# Sequence changes in a nanobody designed against the nas-39 CUB domain

The target was the CUB domain of zinc metalloproteinase nas-39 from Caenorhabditis elegans.

Target sequence: GGPIYANEGVIHSPKYPESYPPNSDCQWTIHVDENSQVAIEFVYFHLEQHKECIYDRLILTEGISKNSKKDGKEMSETFCGLIEKKTIVSKTNQISLRFFSDNSVQKTGFELRFTKE

Starting nanobody, numbered sequentially along the chain: QVQLVESGGGLVQPGGSLRLSCAASGFTLSDYDVGWFRQDPGKEREFVAALSSGGGSTAYADSVKGRFTISRDNAKNTLYLQMNNPKPEDTAVYYCARLLLLLGGEYSPNYKYWGQGTQVTVSS

Predicted starting complex, target first:
């Protein structure tokens, strides 16, 4: 967990490729070079399924853009269930990831690859 | 080297039809999210349509939904935009591009991989 200053790397759920433990709360913040974007590839992703992702979930968030003409709005998206081969790109050079698991129903978790775009 | 070349633009009457083509070389079109954007000089670029890698899903701007259709011919490595019932407000330069999916679900063109455009003019 914690801050990552690198233009590429891999992030795993706890104990990956074994099932993630219950009651997890993990956070990463990726920082790539300025004037670049962060591309996140979902190489493998399987969390407990829920229609609104309120149990086990991964939340991707990017905050205020320092160079954006927009109002600096926070952008976030929450993921759960089974996701096959997906890449999401941030608007800025920073993105935060936060993983929660509840007290039951554990799946394999995730392997995410990030690169500078 | 990666290239995307648009063709098929021209003058069309309102209510007619036109099919735009985008020939891809240097990469396999079906391995990427791809789509169409349009722009008049001095205006912001507007999303038109997207086709996901593998062809599983499509997306359209509200302004063209029901009138335009995006499709792909894998054997020819070519992306198409079928423009039915065009309106004067559809007049623009149309570009095909490889796409980036942004956090929040919006598509952005990957400016490293897009074409030079083809003009469509819908007469008034």
């Amino acid at each position: 967990g914690g801050p990552i200053y690198a233009n590429e790397g891999v992030i795993h759920s706890p104990k990956y490729p074994e099932s993630y433990p219950p009651n997890s709360d993990c956070q990463w913040t990726i920082h790539v070079d300025e004037n670049s974007q962060v591309a996140i590839e979902f190489v493998y992703f399987h969390l407990e399924q829920h229609k609104e992702c309120i149990y086990d979930r991964l939340i991707l968030t990017e905050g205020i853009s320092k160079n954006s003409k927009k109002d600096g709005k926070e952008m976030s998206e929450t993921f759960c269930g089974l996701i096959e081969k997906k890449t999401i790109v941030s608007k800025t050079n920073q993105i935060s990831l936060r993983f929660f698991s509840d007290n039951s129903v554990q799946k394999t978790g995730f392997e995410l690859r990030f690169t500078k775009e | 080297q990666v290239q995307l070349v648009e063709s098929g633009g021209g003058l069309v009457q309102p209510g007619g039809s036109l099919r735009l083509s985008c020939a891809a070389s240097g990469f396999t079109l079906s391995d990427y999210d791809v789509g169409w954007f349009r722009q008049d000089p001095g205006k912001e670029r507007e999303f038109v349509a997207a086709l996901s890698s593998g062809g599983g899903s499509t997306a359209y701007a509200d302004s063209v939904k029901g009138r335009f259709t995006i499709s792909r011919d894998n054997a020819k490595n070519t992306l198409y935009l079928q423009m039915n019932n065009p309106k004067p407000e559809d007049t623009a330069v149309y570009y095909c591009a490889r796409l980036l999916l942004l956090l929040g679900g919006e598509y952005s063109p990957n400016y490293k991989y897009w074409g030079q455009g083809t003009q469509v003019t819908v007469s008034s």

All structures and binding effects described here were inferred by computation rather than observed.

## Design 1: L103P

The starting nanobody served as the first baseline. L103P replaced a CDR3 leucine that lay against target L60, T61, E62, M75, E77 and I88 and shared a backbone hydrogen bond with V89. The change left the binder's predicted hold on the target far looser. No reliable binding arrangement emerged, probably because proline lacks both leucine's reach and a backbone NH.

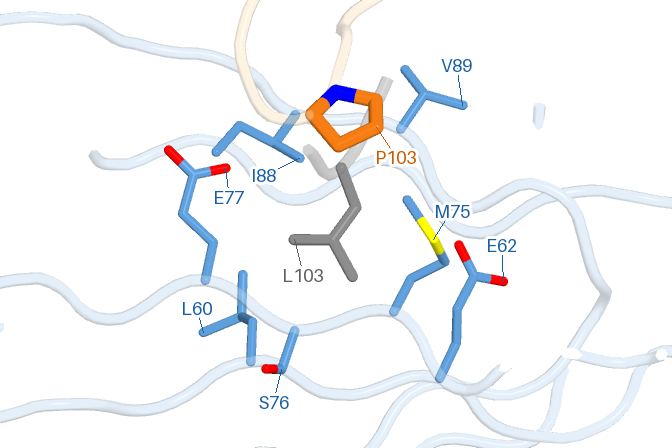
L103P laid onto the earlier design's pose, with the old side chain gray, the new one orange and target residues, including L60, M75 and I88, blue. Dashes in these pictures mark polar contacts in a single prediction; the text counts only contacts that most of the models share.

## Design 2: L102E

Binder L102, in CDR3, rested against target V89 and K91. Once L102E was introduced, the nanobody became a weaker binder in the prediction. Its placement was uncertain, suggesting that any attraction between glutamate and target K91 did not repay the loss of leucine's nonpolar contact.

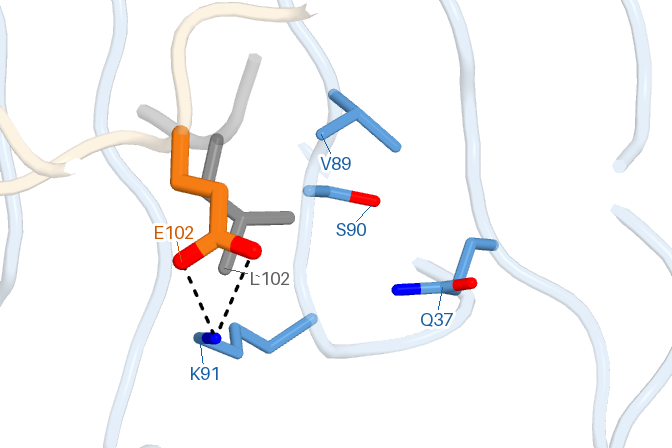
L102E beside target Q37, V89, S90 and K91.

## Design 3: L101F

The backbone of binder L101, also in CDR3, was hydrogen-bonded to that of target V89. Where L101F was made, computed affinity fell sharply, and the complex was no longer well defined. The backbone contact alone did not explain this, although a rigid ring may have fitted poorly beside the target strand.

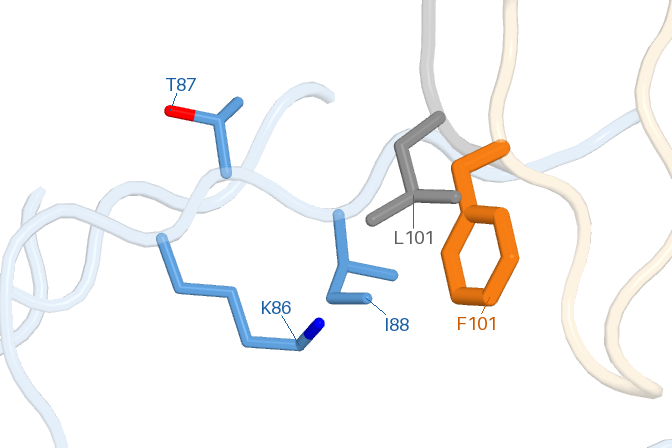
L101F beside target K86, T87 and I88.

## Design 4: L102I

L102I exchanged the leucine touching target V89 and K91 for its isomer. This left the modelled hold looser than the baseline's, with no dependable placement of the binder. Hydrophobicity was essentially unchanged, so branching next to the backbone was the likelier cause.

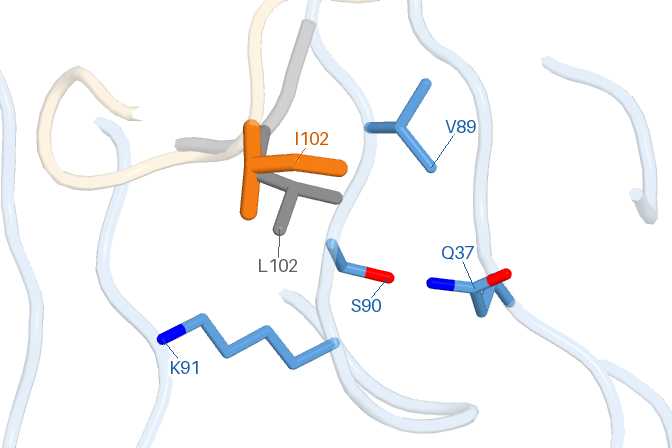
L102I with target Q37, V89, S90 and K91.

## Design 5: N110D and K112A

Further along CDR3, N110 grazed target E117, while K112 had no consistent partner on the target. Once N110D and K112A were introduced, the nanobody became a much weaker predicted binder and could not be positioned reliably. Both changes made the loop more negative, which may have repelled E117, but their effects were not separated.

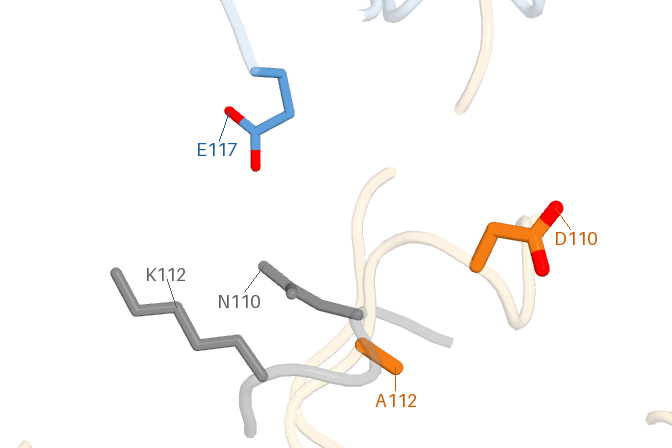
N110D and K112A laid onto the earlier design's pose, with target E117.

## Design 6: L101R and L102R

L101R and L102R replaced two binder leucines, the first bonded through its backbone to target V89 and the second lying against V89 and K91. Where both changes were made, predicted affinity climbed, and this design became the baseline.

R101 kept the backbone bond and formed a salt bridge with target E77, although it also approached the positive K86. R102 hydrogen-bonded to target Q37 and the backbones of V89 and S90 while staying against K91. Binder L103 gained contact with target I95 but lost its backbone bond to V89. Long, flexible arginines probably suited this surface by reaching polar partners unavailable to leucine, though neither could be credited alone.

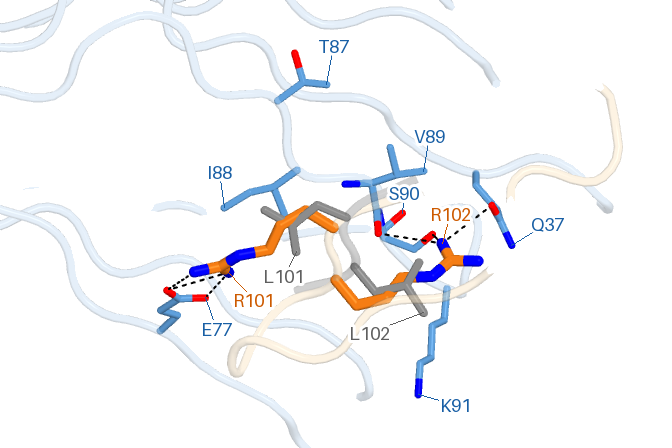
L101R and L102R among target residues including Q37, E77, V89, S90 and K91.

## Design 7: E106N

E106N removed the charge of a CDR3 glutamate that formed a salt bridge with target K91. It left the predicted hold about as it was and was not carried forward. The asparagine only brushed target M75, so the lost bridge had apparently contributed little.

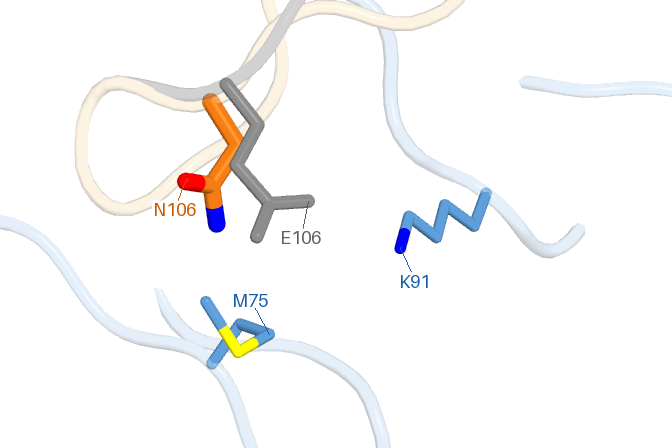
E106N with target M75 and K91.

## Design 8: R102Y and G104K

Binder R102 bonded to target Q37, V89 and S90 and touched K91, while the backbone of G104 bonded to E77. With R102Y and G104K introduced, modelled binding became neither appreciably tighter nor weaker, and the baseline was retained.

Y102 lay against target V89, S90 and K91 without arginine's hydrogen bonds. K104 kept the E77 bond and reached target M75. Elsewhere, binder D31 formed a salt bridge with target K85, binder S53 bonded to the K85 backbone, and R101 met target I88, while L103 lost contact with target E62 and I95. These gains and losses may have cancelled.

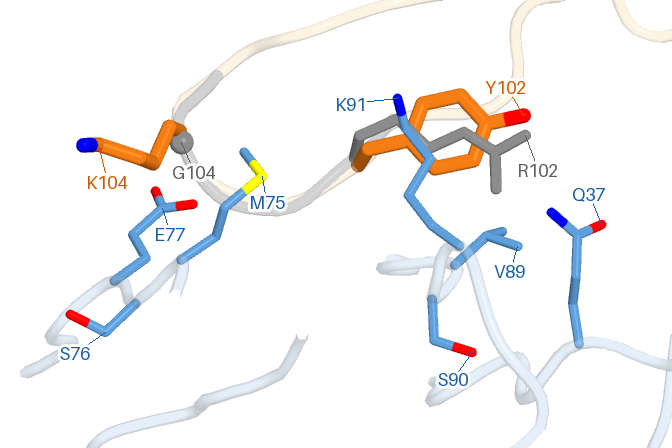
R102Y and G104K with target residues including Q37, M75, E77, V89 and K91.

## Design 9: L103A

In the baseline, binder L103 nestled among target L60, T61, E62, M75, I88 and I95. Where L103A was made, expected affinity dropped steeply, and no convincing complex was obtained. A methyl group was probably too small to fill this largely nonpolar site.

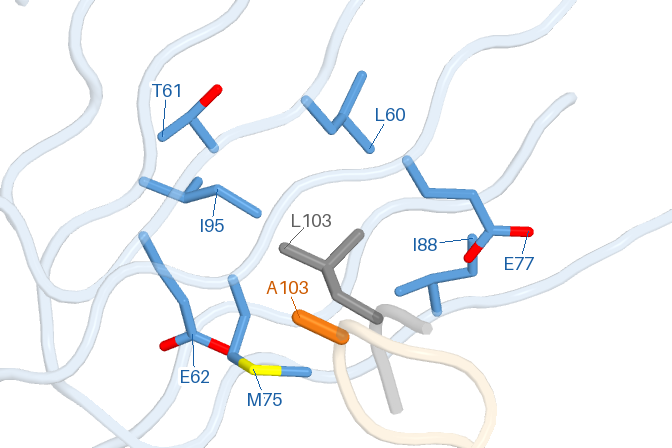
L103A laid onto the earlier design's pose, near target L60, M75, I88 and I95.

## Design 10: L103T

L103T substituted threonine for the same leucine, surrounded by the same target residues. It left the computed hold far looser than the baseline's, with the binder's position unresolved. Shorter and more polar, threonine presumably could not reproduce leucine's hydrophobic packing.

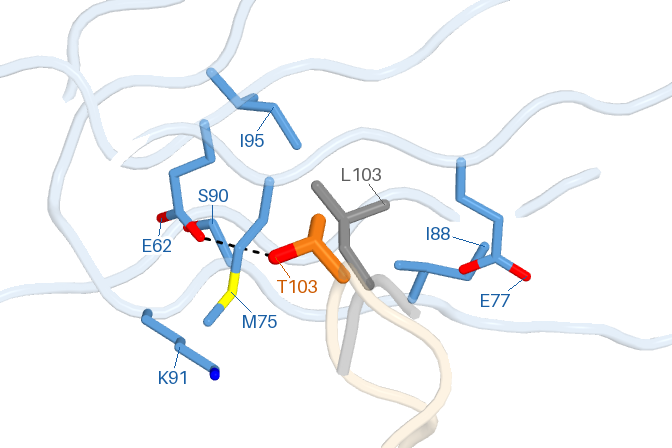
L103T with target residues including E62, M75, I88 and I95.

## Design 11: G105A

Binder G105, in CDR3, made only glancing contact with target E77. Once G105A was introduced, the nanobody became a far weaker predicted binder with no settled position. The contacts did not account for this, but the loop may have needed a backbone conformation that glycine adopts more readily.

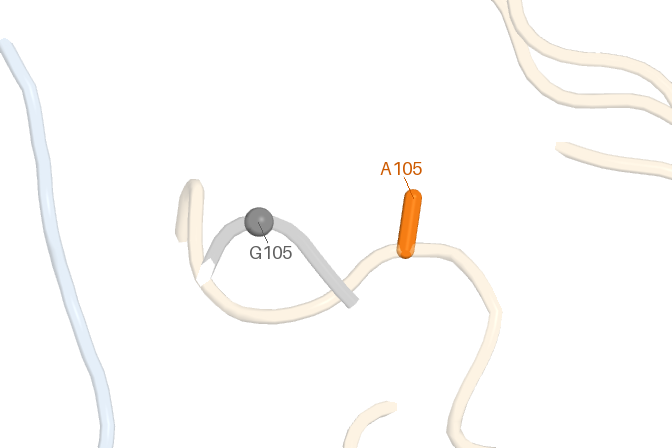
G105A laid onto the earlier design's pose, with no target residue near enough to draw.

## Design 12: G104T

Binder G104 hydrogen-bonded to target E77 through its backbone. Where G104T was made, modelled affinity declined. T104 touched target M75 but lost the E77 bond. R102 traded packing against target K91 for V89, R101 met target I88, and binder D31 gained a salt bridge with target K85. Since lysine had kept the E77 bond in design 8, threonine's branching near the backbone was a more plausible problem than size alone.

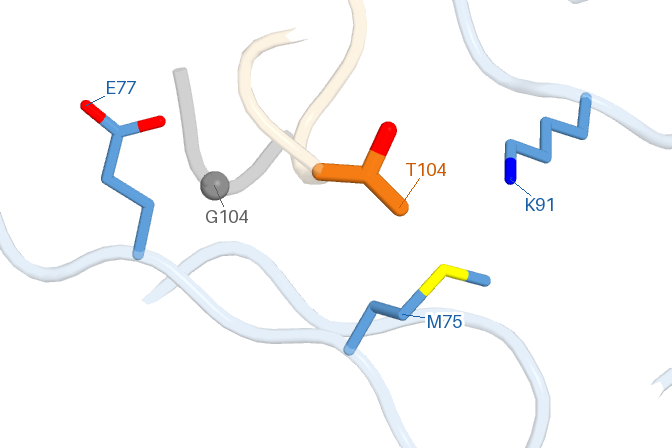
G104T beside target M75, E77 and K91.

## Design 13: S53Q

S53Q lengthened a CDR2 residue that had no persistent target contact in the baseline. The change left the predicted hold tighter and joined the two arginines in a new baseline. Q53 lay against target K85 and K86 and hydrogen-bonded to the backbone of T87. Glutamine's extra reach likely gave the binder a steady foothold outside CDR3.

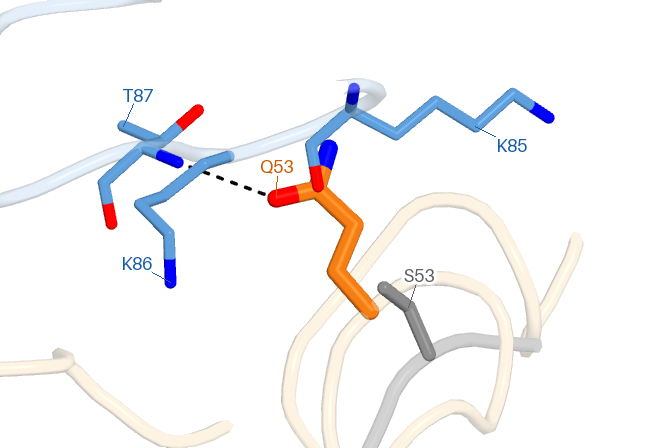
S53Q beside target K85, K86 and T87.

## Design 14: E106Y

Binder E106 still formed its salt bridge with target K91. Once E106Y was introduced, the nanobody was predicted to bind about as well as before, and the baseline stood. Tyrosine merely skimmed target M75 and K91, again suggesting that this position mattered little.

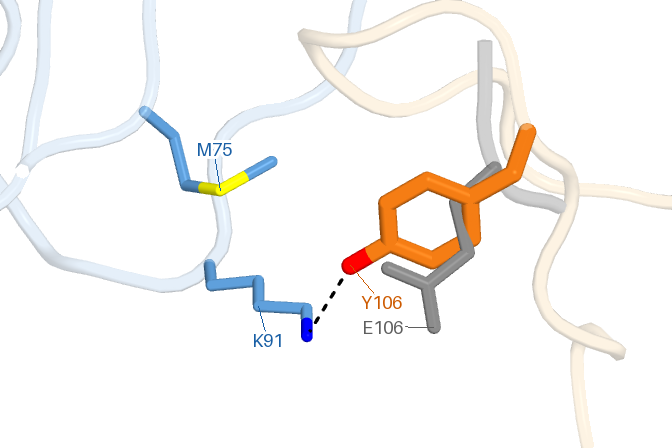
E106Y with target M75 and K91.

## Design 15: G105A

G105A was repeated on the baseline containing Q53, in which the glycine still scarcely reached target E77. With this change, computed affinity fell sharply, and the binder could not be placed with confidence. The added CDR2 contact apparently did not relieve the loop's need for glycine.

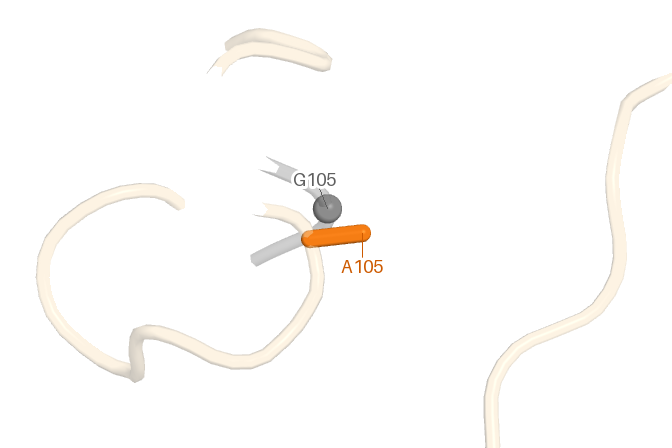
G105A, with no target residue close enough to be shown.

## Design 16: L100R and L103F

L100R replaced a CDR3 leucine resting on target V89, and L103F replaced the one among target L60, T61, E62, M75, I88 and I95. Together they left the expected hold far looser than the baseline's, without a well-defined complex. Phenylalanine may have been too bulky for the leucine site, but a penalty from R100 could not be excluded.

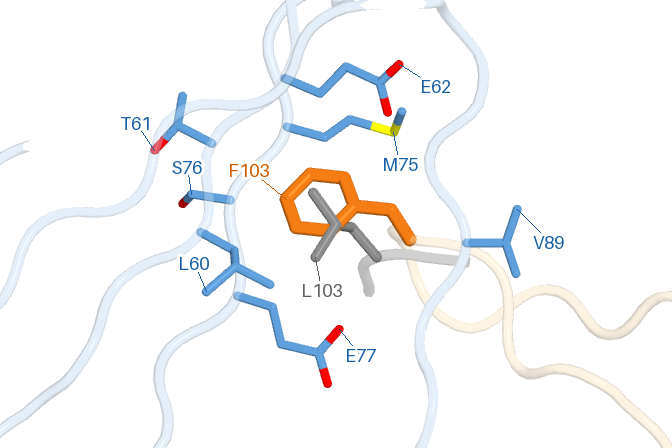
L103F among target residues including L60, E62, M75 and E77.

## Design 17: L100Y

Binder L100 leaned on target V89. Where L100Y was made, predicted affinity climbed, and the change was kept. Y100 preserved the V89 contact and extended to target E117, both lying against it and forming a hydrogen bond. The ring probably maintained the nonpolar contact while the hydroxyl supplied a partner for the glutamate.

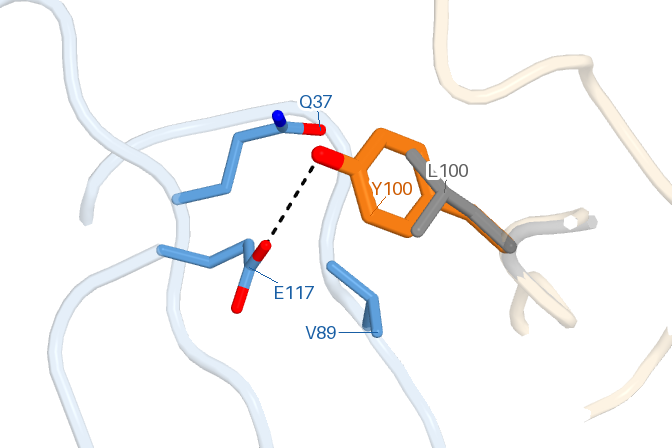
L100Y with target Q37, V89 and E117.

## S53Q, L100Y, L101R and L102R combined

Design 17 was the best overall, with far better predicted binding than the starting nanobody and a confidently modelled interface. In this complex, Q53 also bonded to the side chain of target T87, and R101 lay against target I88.

Final sequence: QVQLVESGGGLVQPGGSLRLSCAASGFTLSDYDVGWFRQDPGKEREFVAALSQGGGSTAYADSVKGRFTISRDNAKNTLYLQMNNPKPEDTAVYYCARLYRRLGGEYSPNYKYWGQGTQVTVSS

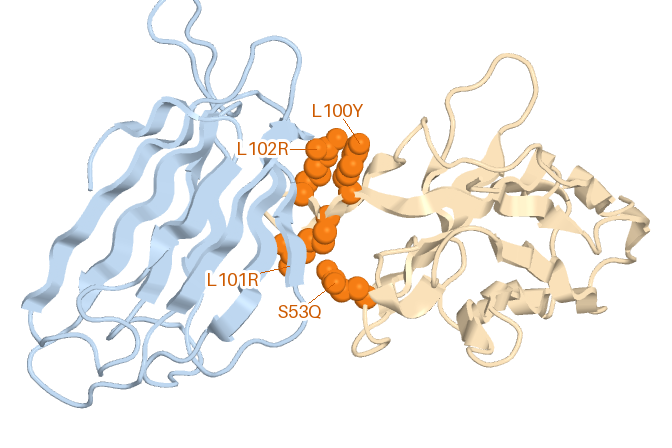
The whole final complex, with the target pale blue, the binder pale orange and the side chains of Q53, Y100, R101 and R102 as orange spheres.

The predictions favored a CDR3 bonded backbone to backbone with the target strand at V89, with leucine at binder position 103 seated among target L60, M75, I88 and I95. Around that nonpolar core, they favored long hydrogen-bond donors: tyrosine at 100 for target E117, the arginine pair at 101 and 102 for target E77, Q37 and the V89 and S90 backbones, and glutamine at CDR2 position 53 for target K85 to T87. Glycine was preferred at binder position 105, position 104 appeared to need its backbone bond to target E77, and position 106 tolerated both replacements tried.

The predictions disfavored proline or shorter side chains at 103, phenylalanine at 101, glutamate or isoleucine at 102, threonine at 104 and alanine at 105. They also weighed against N110D with K112A and L100R with L103F, although these were assessed only as pairs.